The target is gamma-glutamylcyclotransferase.

Target sequence: MANSGCKDVTGPDEESFLYFAYGSNLLTERIHLRNPSAAFFCVARLQDFKLDFGNSQGKTSQTWHGGIATIFQSPGDEVWGVVWKMNKSNLNSLDEQEGVKSGMYVVIEVKVATQEGREITCRSYLMTNYESAPPSPQYKKVEKEMSHCLSESGKSPLQAQDKNVG

Starting binder sequence: LSETFEILLDLFLEAPKKISSKKDRIKLFMKFNRFQVVYKKYSKKEAISIFKKIIKEHLEEVRRKQ

Predicted starting complex, target first:
């Protein structure tokens, strides 16, 4: 079946895949609503992408009252997220949840870095046709904490030395 | 989302503001995600009390490393 030019077929990777989430599925409470077997794998960084929020063309009337998360290529920027280990039997369901057939999100493959610096390949999703919009209230809450983390990792060398306030 | 979860989320979002280390903020985020798996087996009062204790112990652990 696979030859040496394909990935090895050994180990649990044959029955599972990795999913990189950067929006509502950062929270176990959210991903487990429709993916109860999703297992936390790690926190990871996607280099050269930037987080944005938007409404897919005529597709945002569901339960959302604001933009939903997406990413786009942006050299020098980064996106932090959670990697979930998923059973391959759930792959079609996840694509359906992300509205792949209706064109809400498209599937992409991304390489993300673990906190230890190892690169892992993950399935993820982005919107190619959307109108930018402010995030929903719940994304805004979680995003503030992730923005703080990104700021410290990329922008402010003095975050760990906040002693001059005291 | 449940009323209980929204209270847990609000409690979580305040705690990282007291933690300067990114590693320690991520550790608390992971503890919050783990608690999200189990909190529904507790009453609202119990879940809130348990999570407050998780946060308190984490903050104490962080302070002892400084």
């Amino acid at each position: 079946m696979a030859n040496s030019g394909c990935k090895d077929v050994t180990g649990p990777d044959e029955e599972s895949f990795l999913y990189f989430a950067y929006g509502s599925n950062l929270l176990t409470e959210r991903i487990h609503l429709r993916n109860p077997s999703a297992a936390f794998f790690c926190v990871a960084r996607l280099q050269d992408f930037k987080l944005d929020f938007g409404n897919s063309q005529g597709k945002t009337s569901q339960t959302w009252h604001g933009g939903i998360a997406t990413i786009f290529q942006s050299p020098g920027d980064e996106v932090w997220g959670v990697v979930w280990k998923m059973n391959k039997s759930n792959l079609n369901s996840l694509d359906e949840q992300e509205g792949v057939k209706s064109g809400m999100y498209v599937v992409i493959e991304v390489k993300v870095a673990t906190q230890e610096g190892r690169e892992i390949t993950c399935r993820s999703y982005l919107m190619t046709n959307y109108e930018s919009a402010p995030p929903s209230p719940q994304y805004k809450k979680v995003e503030k904490e992730m923005s703080h983390c990104l700021s410290e990792s990329g922008k402010s060398p003095l975050q760990a030395q906040d002693k001059n306030v005291g | 989302l449940s009323e209980t979860f929204e209270i847990l989320l609000d409690l979580f979002l305040e705690a990282p503001k007291k933690i300067s280390s990114k590693k320690d903020r991520i550790k608390l985020f992971m503890k919050f995600n783990r608690f999200q798996v189990v909190y529904k087996k507790y009453s609202k009062k119990e879940a809130i009390s348990i999570f407050k204790k998780i946060i308190k112990e984490h903050l104490e652990e962080v302070r002892r490393k400084q």

All structures and effects described here are computed, and none rests on a binding measurement.

## Candidate 1: L1M

Binder L1, in the N-terminal loop, rests against target E29 and R30. Replacing it with methionine is predicted to be beneficial, and the candidate becomes the parent sequence. M1 only grazes target R30 and V142, so the contacts do not explain the gain.

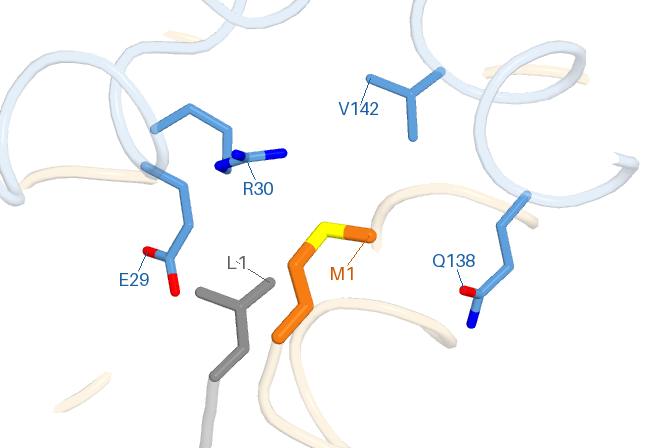
L1M near target E29, R30, Q138 and V142, with the old side chain in gray, the new one in orange and target residues in blue. Only one of the repeated predictions is pictured each time, with dashes for its possible hydrogen bonds; a bond that most other predictions lack is treated as absent in the text.

## Candidate 2: L9A

L9, in the binder's first helix, lies against target K141. The prediction for L9A is deleterious, and the parent sequence stays. Binder A9 and L13 now meet target V142, and binder K22 gains a hydrogen bond to the target L150 backbone, but binder P16 loses target C149. Alanine is probably too short to cover the hydrocarbon stem of K141.

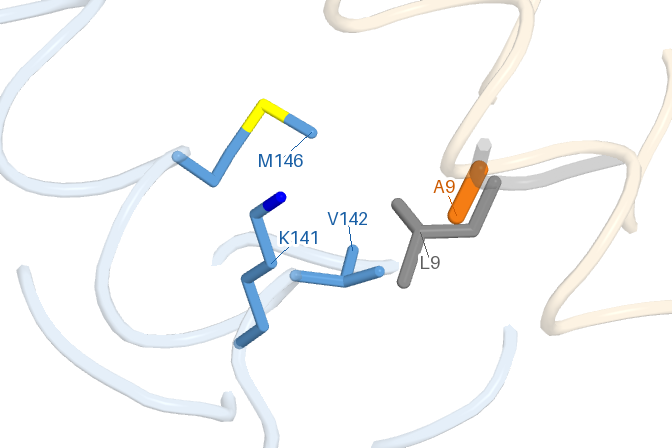
L9A beside target K141, V142 and M146.

## Candidate 3: F12Y and N33L

Binder F12, in the first helix, contacts target M146 and C149, while N33, in the second, hydrogen-bonds with target T28. Together the edits are predicted to be strongly deleterious and are discarded. No reliable binding arrangement emerges. Leucine cannot make asparagine's side-chain hydrogen bonds, and tyrosine brings a hydroxyl to a nonpolar patch, so either could contribute.

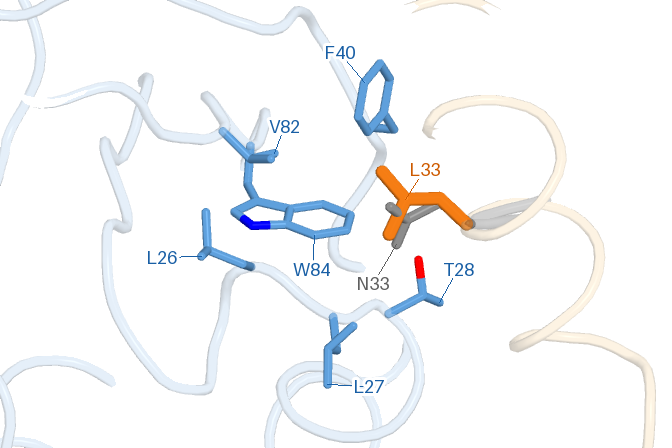
N33L overlaid on the parent pose, near target L26, T28, F40 and W84.

## Candidate 4: K22Q

In the binder's second helix, K22 sits against target W80 and S151. K22Q is predicted to be beneficial and is carried forward. Q22 keeps both neighbours, adds target E152 and hydrogen-bonds to the target L150 backbone. A neutral amide may suit this partly enclosed spot, where a charge would be costly to strip of water.

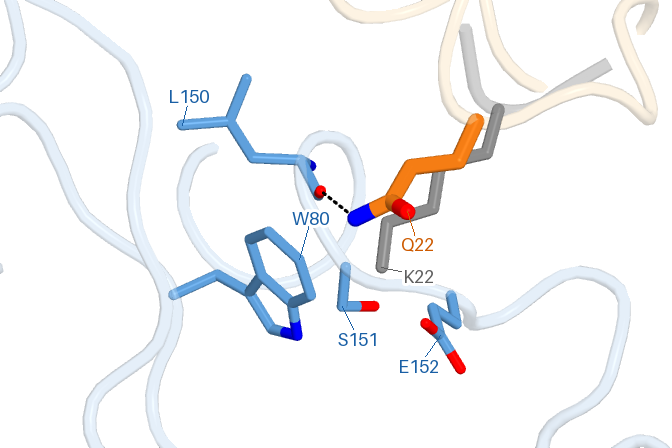
K22Q among target W80, L150, S151 and E152.

## Candidate 5: D10Y and Q22N

Binder D10, in the first helix, forms a salt bridge with target K141, and Q22 bonds to the target L150 backbone. A strongly deleterious effect is predicted for the pair, leaving the parent sequence in place. The binder cannot be positioned with confidence. Tyrosine removes the charge pairing and the shorter asparagine may fall short of L150, but their effects cannot be separated.

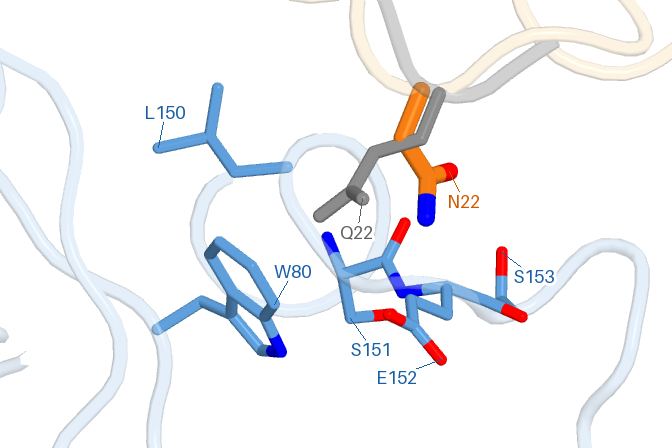
Q22N overlaid on the parent pose, near target W80, L150, S151 and E152.

## Candidate 6: P16V and N33Q

Binder P16, in the first helix, touches target C149, and N33 hydrogen-bonds to the backbone and side chain of target T28. This combination is predicted to be beneficial, and both edits enter the parent sequence. V16 still touches C149. Q33 bonds to the backbone of target L26 and T28 and leans on target F40, while binder R25 gains contact with target G154. Valine may regularize the helix by restoring a backbone NH, and glutamine offers extra reach, though neither can be credited alone.

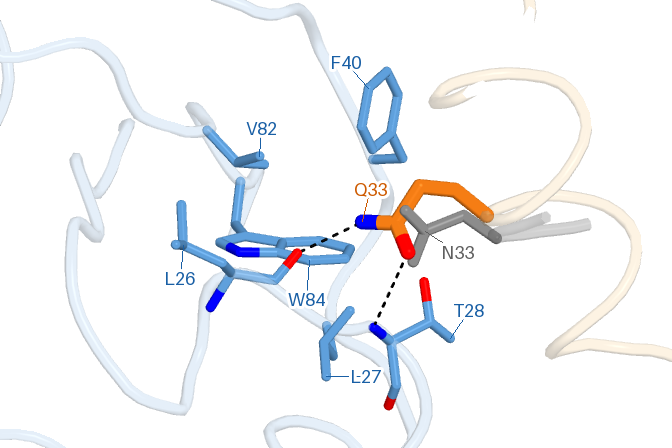
N33Q among target L26, L27, T28 and F40.

## Candidate 7: K17L

K17, in the binder's first helix, has no persistent contact with the target. K17L is nevertheless predicted to be strongly deleterious and is not kept. L17 also stays clear of the target, yet the binder shifts and its R25 loses target G154. Local contacts give no explanation, although swapping a charge for a hydrophobic group might disturb the binder's own fold.

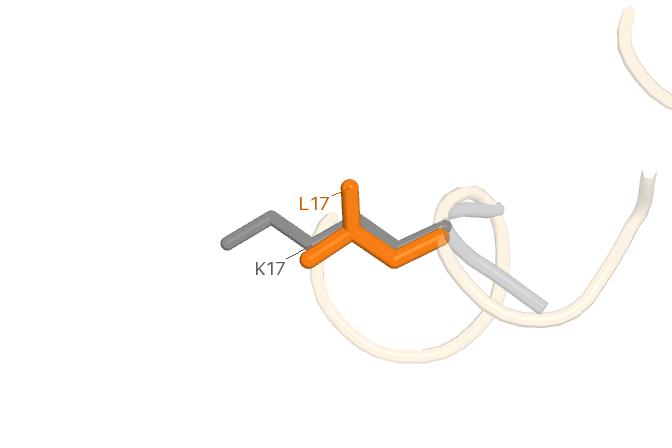
K17L with the old binder overlaid on the new pose, and no target residue near enough to draw.

## Candidate 8: F5K and R25Y

Binder F5, in the first helix, covers target L27 and E29. Binder R25, in the second, hydrogen-bonds to the backbone of target C149, S151 and E152 and touches G154. The predicted effect is strongly deleterious, so neither edit is retained. The complex has no dependable geometry. Tyrosine probably cannot replace arginine's spread of hydrogen-bond donors, and lysine gives up an aromatic surface; either loss may be responsible.

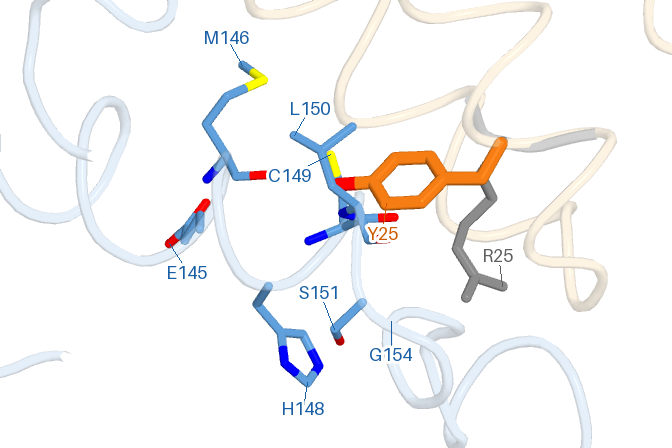
R25Y overlaid on the parent pose, near target C149, L150, S151 and G154.

## Candidate 9: F29L

From the binder's second helix, F29 nestles among target F40, V43, V82, M146 and L150. Leucine here is predicted to be strongly deleterious, and the parent sequence stands. The binder no longer has a well-defined placement. Leucine is hydrophobic but smaller, and probably cannot span a pocket lined by both strand and helix residues of the target.

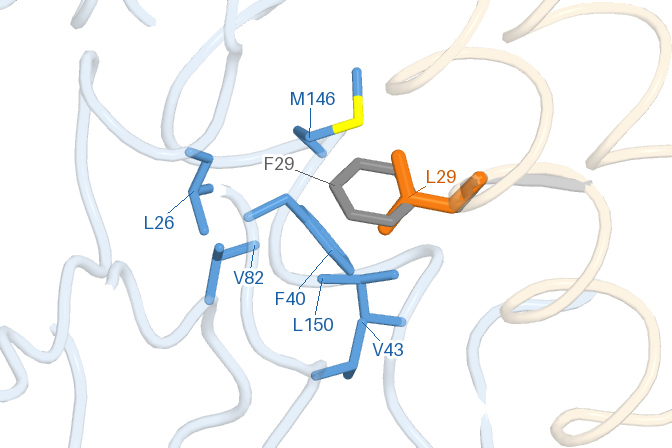
F29L overlaid on the parent pose, among target F40, V43, V82, M146 and L150.

## Candidate 10: M1N and Q36H

Binder M1 by now makes no lasting target contact, whereas Q36, in the second helix, hydrogen-bonds to the backbone of target T28 and E29. The pair is predicted to be strongly deleterious and is dropped. No trustworthy complex results. A rigid histidine ring may fail to reproduce those bonds, but M1N could also matter, since position 1 affected candidate 1.

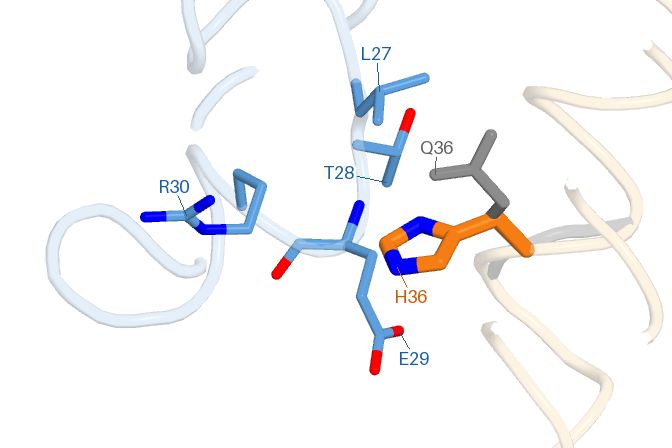
Q36H overlaid on the parent pose, near target L27, T28, E29 and R30.

## Candidate 11: K23V and Q33R

In the binder's second helix, K23 just brushes target Q115, and Q33 engages target L26, T28 and F40. The prediction is strongly deleterious, with the parent sequence unchanged. Where this variant would sit is uncertain. Arginine may be too bulky for the space glutamine occupies, and valine is less favourable in a helix than lysine, so the cause is unresolved.

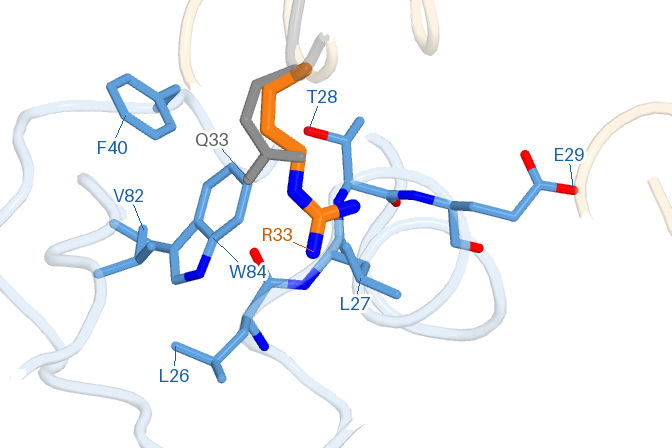
Q33R overlaid on the parent pose, near target L26, T28, F40 and W84.

## Candidate 12: F12Y

This edit, earlier paired with N33L, now stands alone at the binder residue that contacts target M146 and C149. It is predicted to be deleterious and is set aside. Y12 keeps M146 but loses C149, and binder R25 loses target G154. The hydroxyl probably fits poorly against these sulfur-containing side chains. The penalty is smaller than in candidate 3, which suggests that N33L contributed there, although the parent sequences differ.

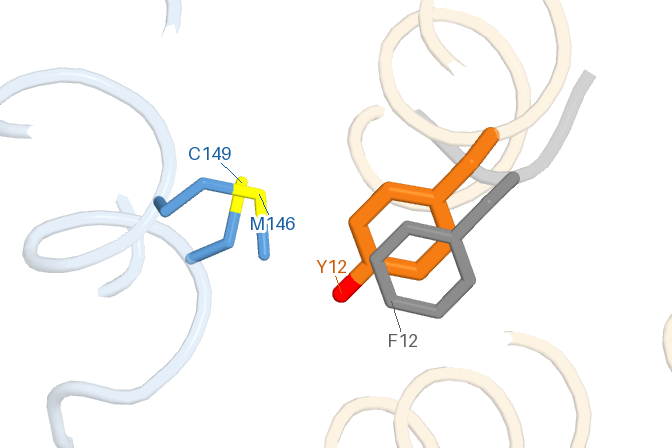
F12Y beside target M146 and C149.

## Candidate 13: V37I

V37, in the binder's second helix, makes only glancing contact with target T28. V37I is predicted to be neutral and is not adopted. I37 meets T28 just as lightly, so the extra carbon apparently finds little to fill.

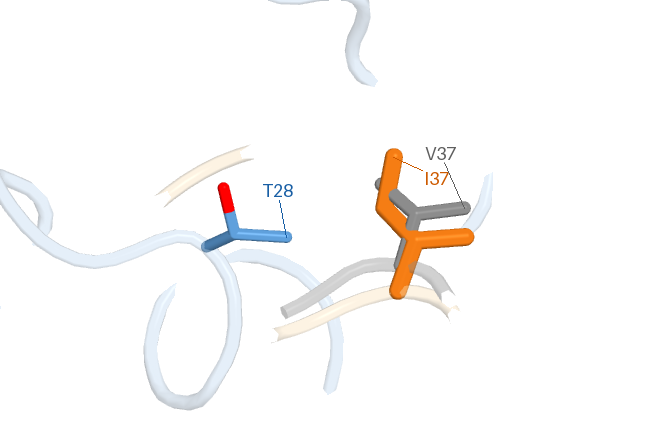
V37I next to target T28.

## Candidate 14: E6Y and V37P

Binder E6, in the first helix, forms a salt bridge with target K141, and V37 skims target T28. A deleterious result is predicted, and the parent sequence is kept. Y6 loses the bridge and only grazes target Q138, P37 remains marginal at T28, and binder M1 gains target E29. The lost charge pair, proline's strain on the helix, or both could account for the decline.

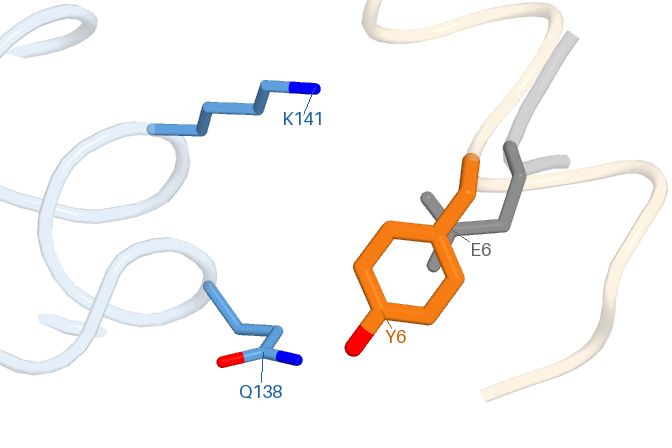
E6Y near target Q138 and K141.

## Candidate 15: K23L

Binder K23, with its faint contact to target Q115, is edited alone this time. K23L is predicted to be strongly deleterious and is rejected. No convincing bound arrangement remains, which so slight a contact does not explain. Both hydrophobic replacements at this position accompany the same loss, hinting that lysine's charge or polarity matters. K23V might therefore have been enough to undermine candidate 11.

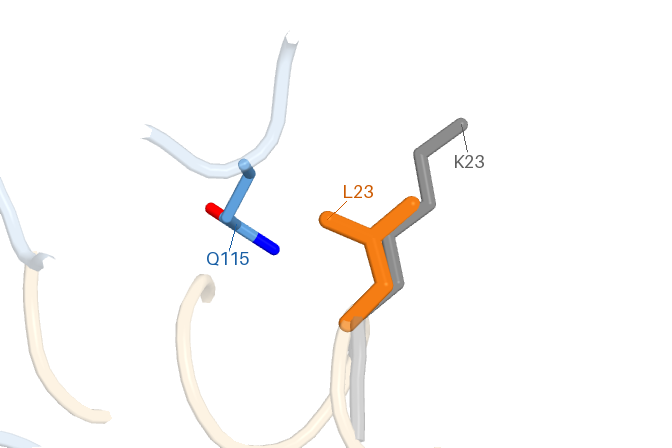
K23L overlaid on the parent pose, near target Q115.

## Candidate 16: I19W

I19, in the loop between the binder's first and second helices, has no regular target partner. Tryptophan is predicted to be deleterious here and is not carried forward. W19 finds no partner either, so the interface offers no explanation; the large ring may crowd the turn.

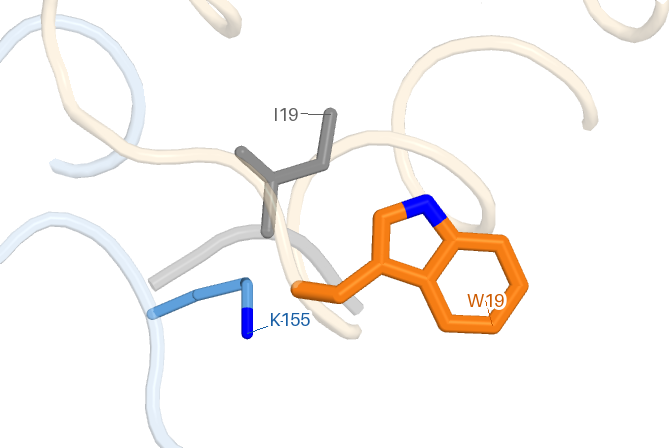
I19W near target K155.

## The resulting design

The best design is candidate 6, which carries L1M, P16V, K22Q and N33Q. It is predicted to be a large improvement on the starting binder, and its interface is modelled with confidence.

Final binder sequence: MSETFEILLDLFLEAVKKISSQKDRIKLFMKFQRFQVVYKKYSKKEAISIFKKIIKEHLEEVRRKQ

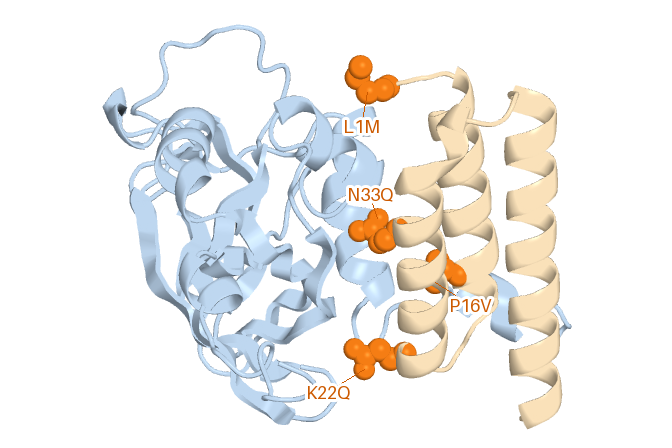
The whole final complex, with the target in pale blue, the binder in pale orange and the side chains that differ from the start as orange spheres.

## What the predictions favor

The predictions favor a hydrophobic centre, with binder F29 filling the pocket of target F40, V43, V82, M146 and L150, flanked by binder I26 and M30. Along the target helix from K141 to C149, they favor the binder's nonpolar L9, F12, L13 and V16. Single edits support leucine over alanine at 9, and phenylalanine over tyrosine at 12 and over leucine at 29.

Around this centre, the favored design offers long polar side chains to the target backbone: binder Q22 and R25 at target C149 to E152, and binder Q33 and Q36 at target L26 to E29. Binder E6 and D10 pair their negative charges with target K141, while binder F5, Y39 and K40 gather around target E29. Among these, only glutamine at 22 is supported by a single edit; the others rest on paired edits or modelled contacts.

Away from the main contacts, the predictions favor methionine over leucine at binder position 1 and accept valine or isoleucine at 37. They argue against leucine in place of binder K17 or K23 and against tryptophan at 19, so a residue with little target contact is not necessarily free to change.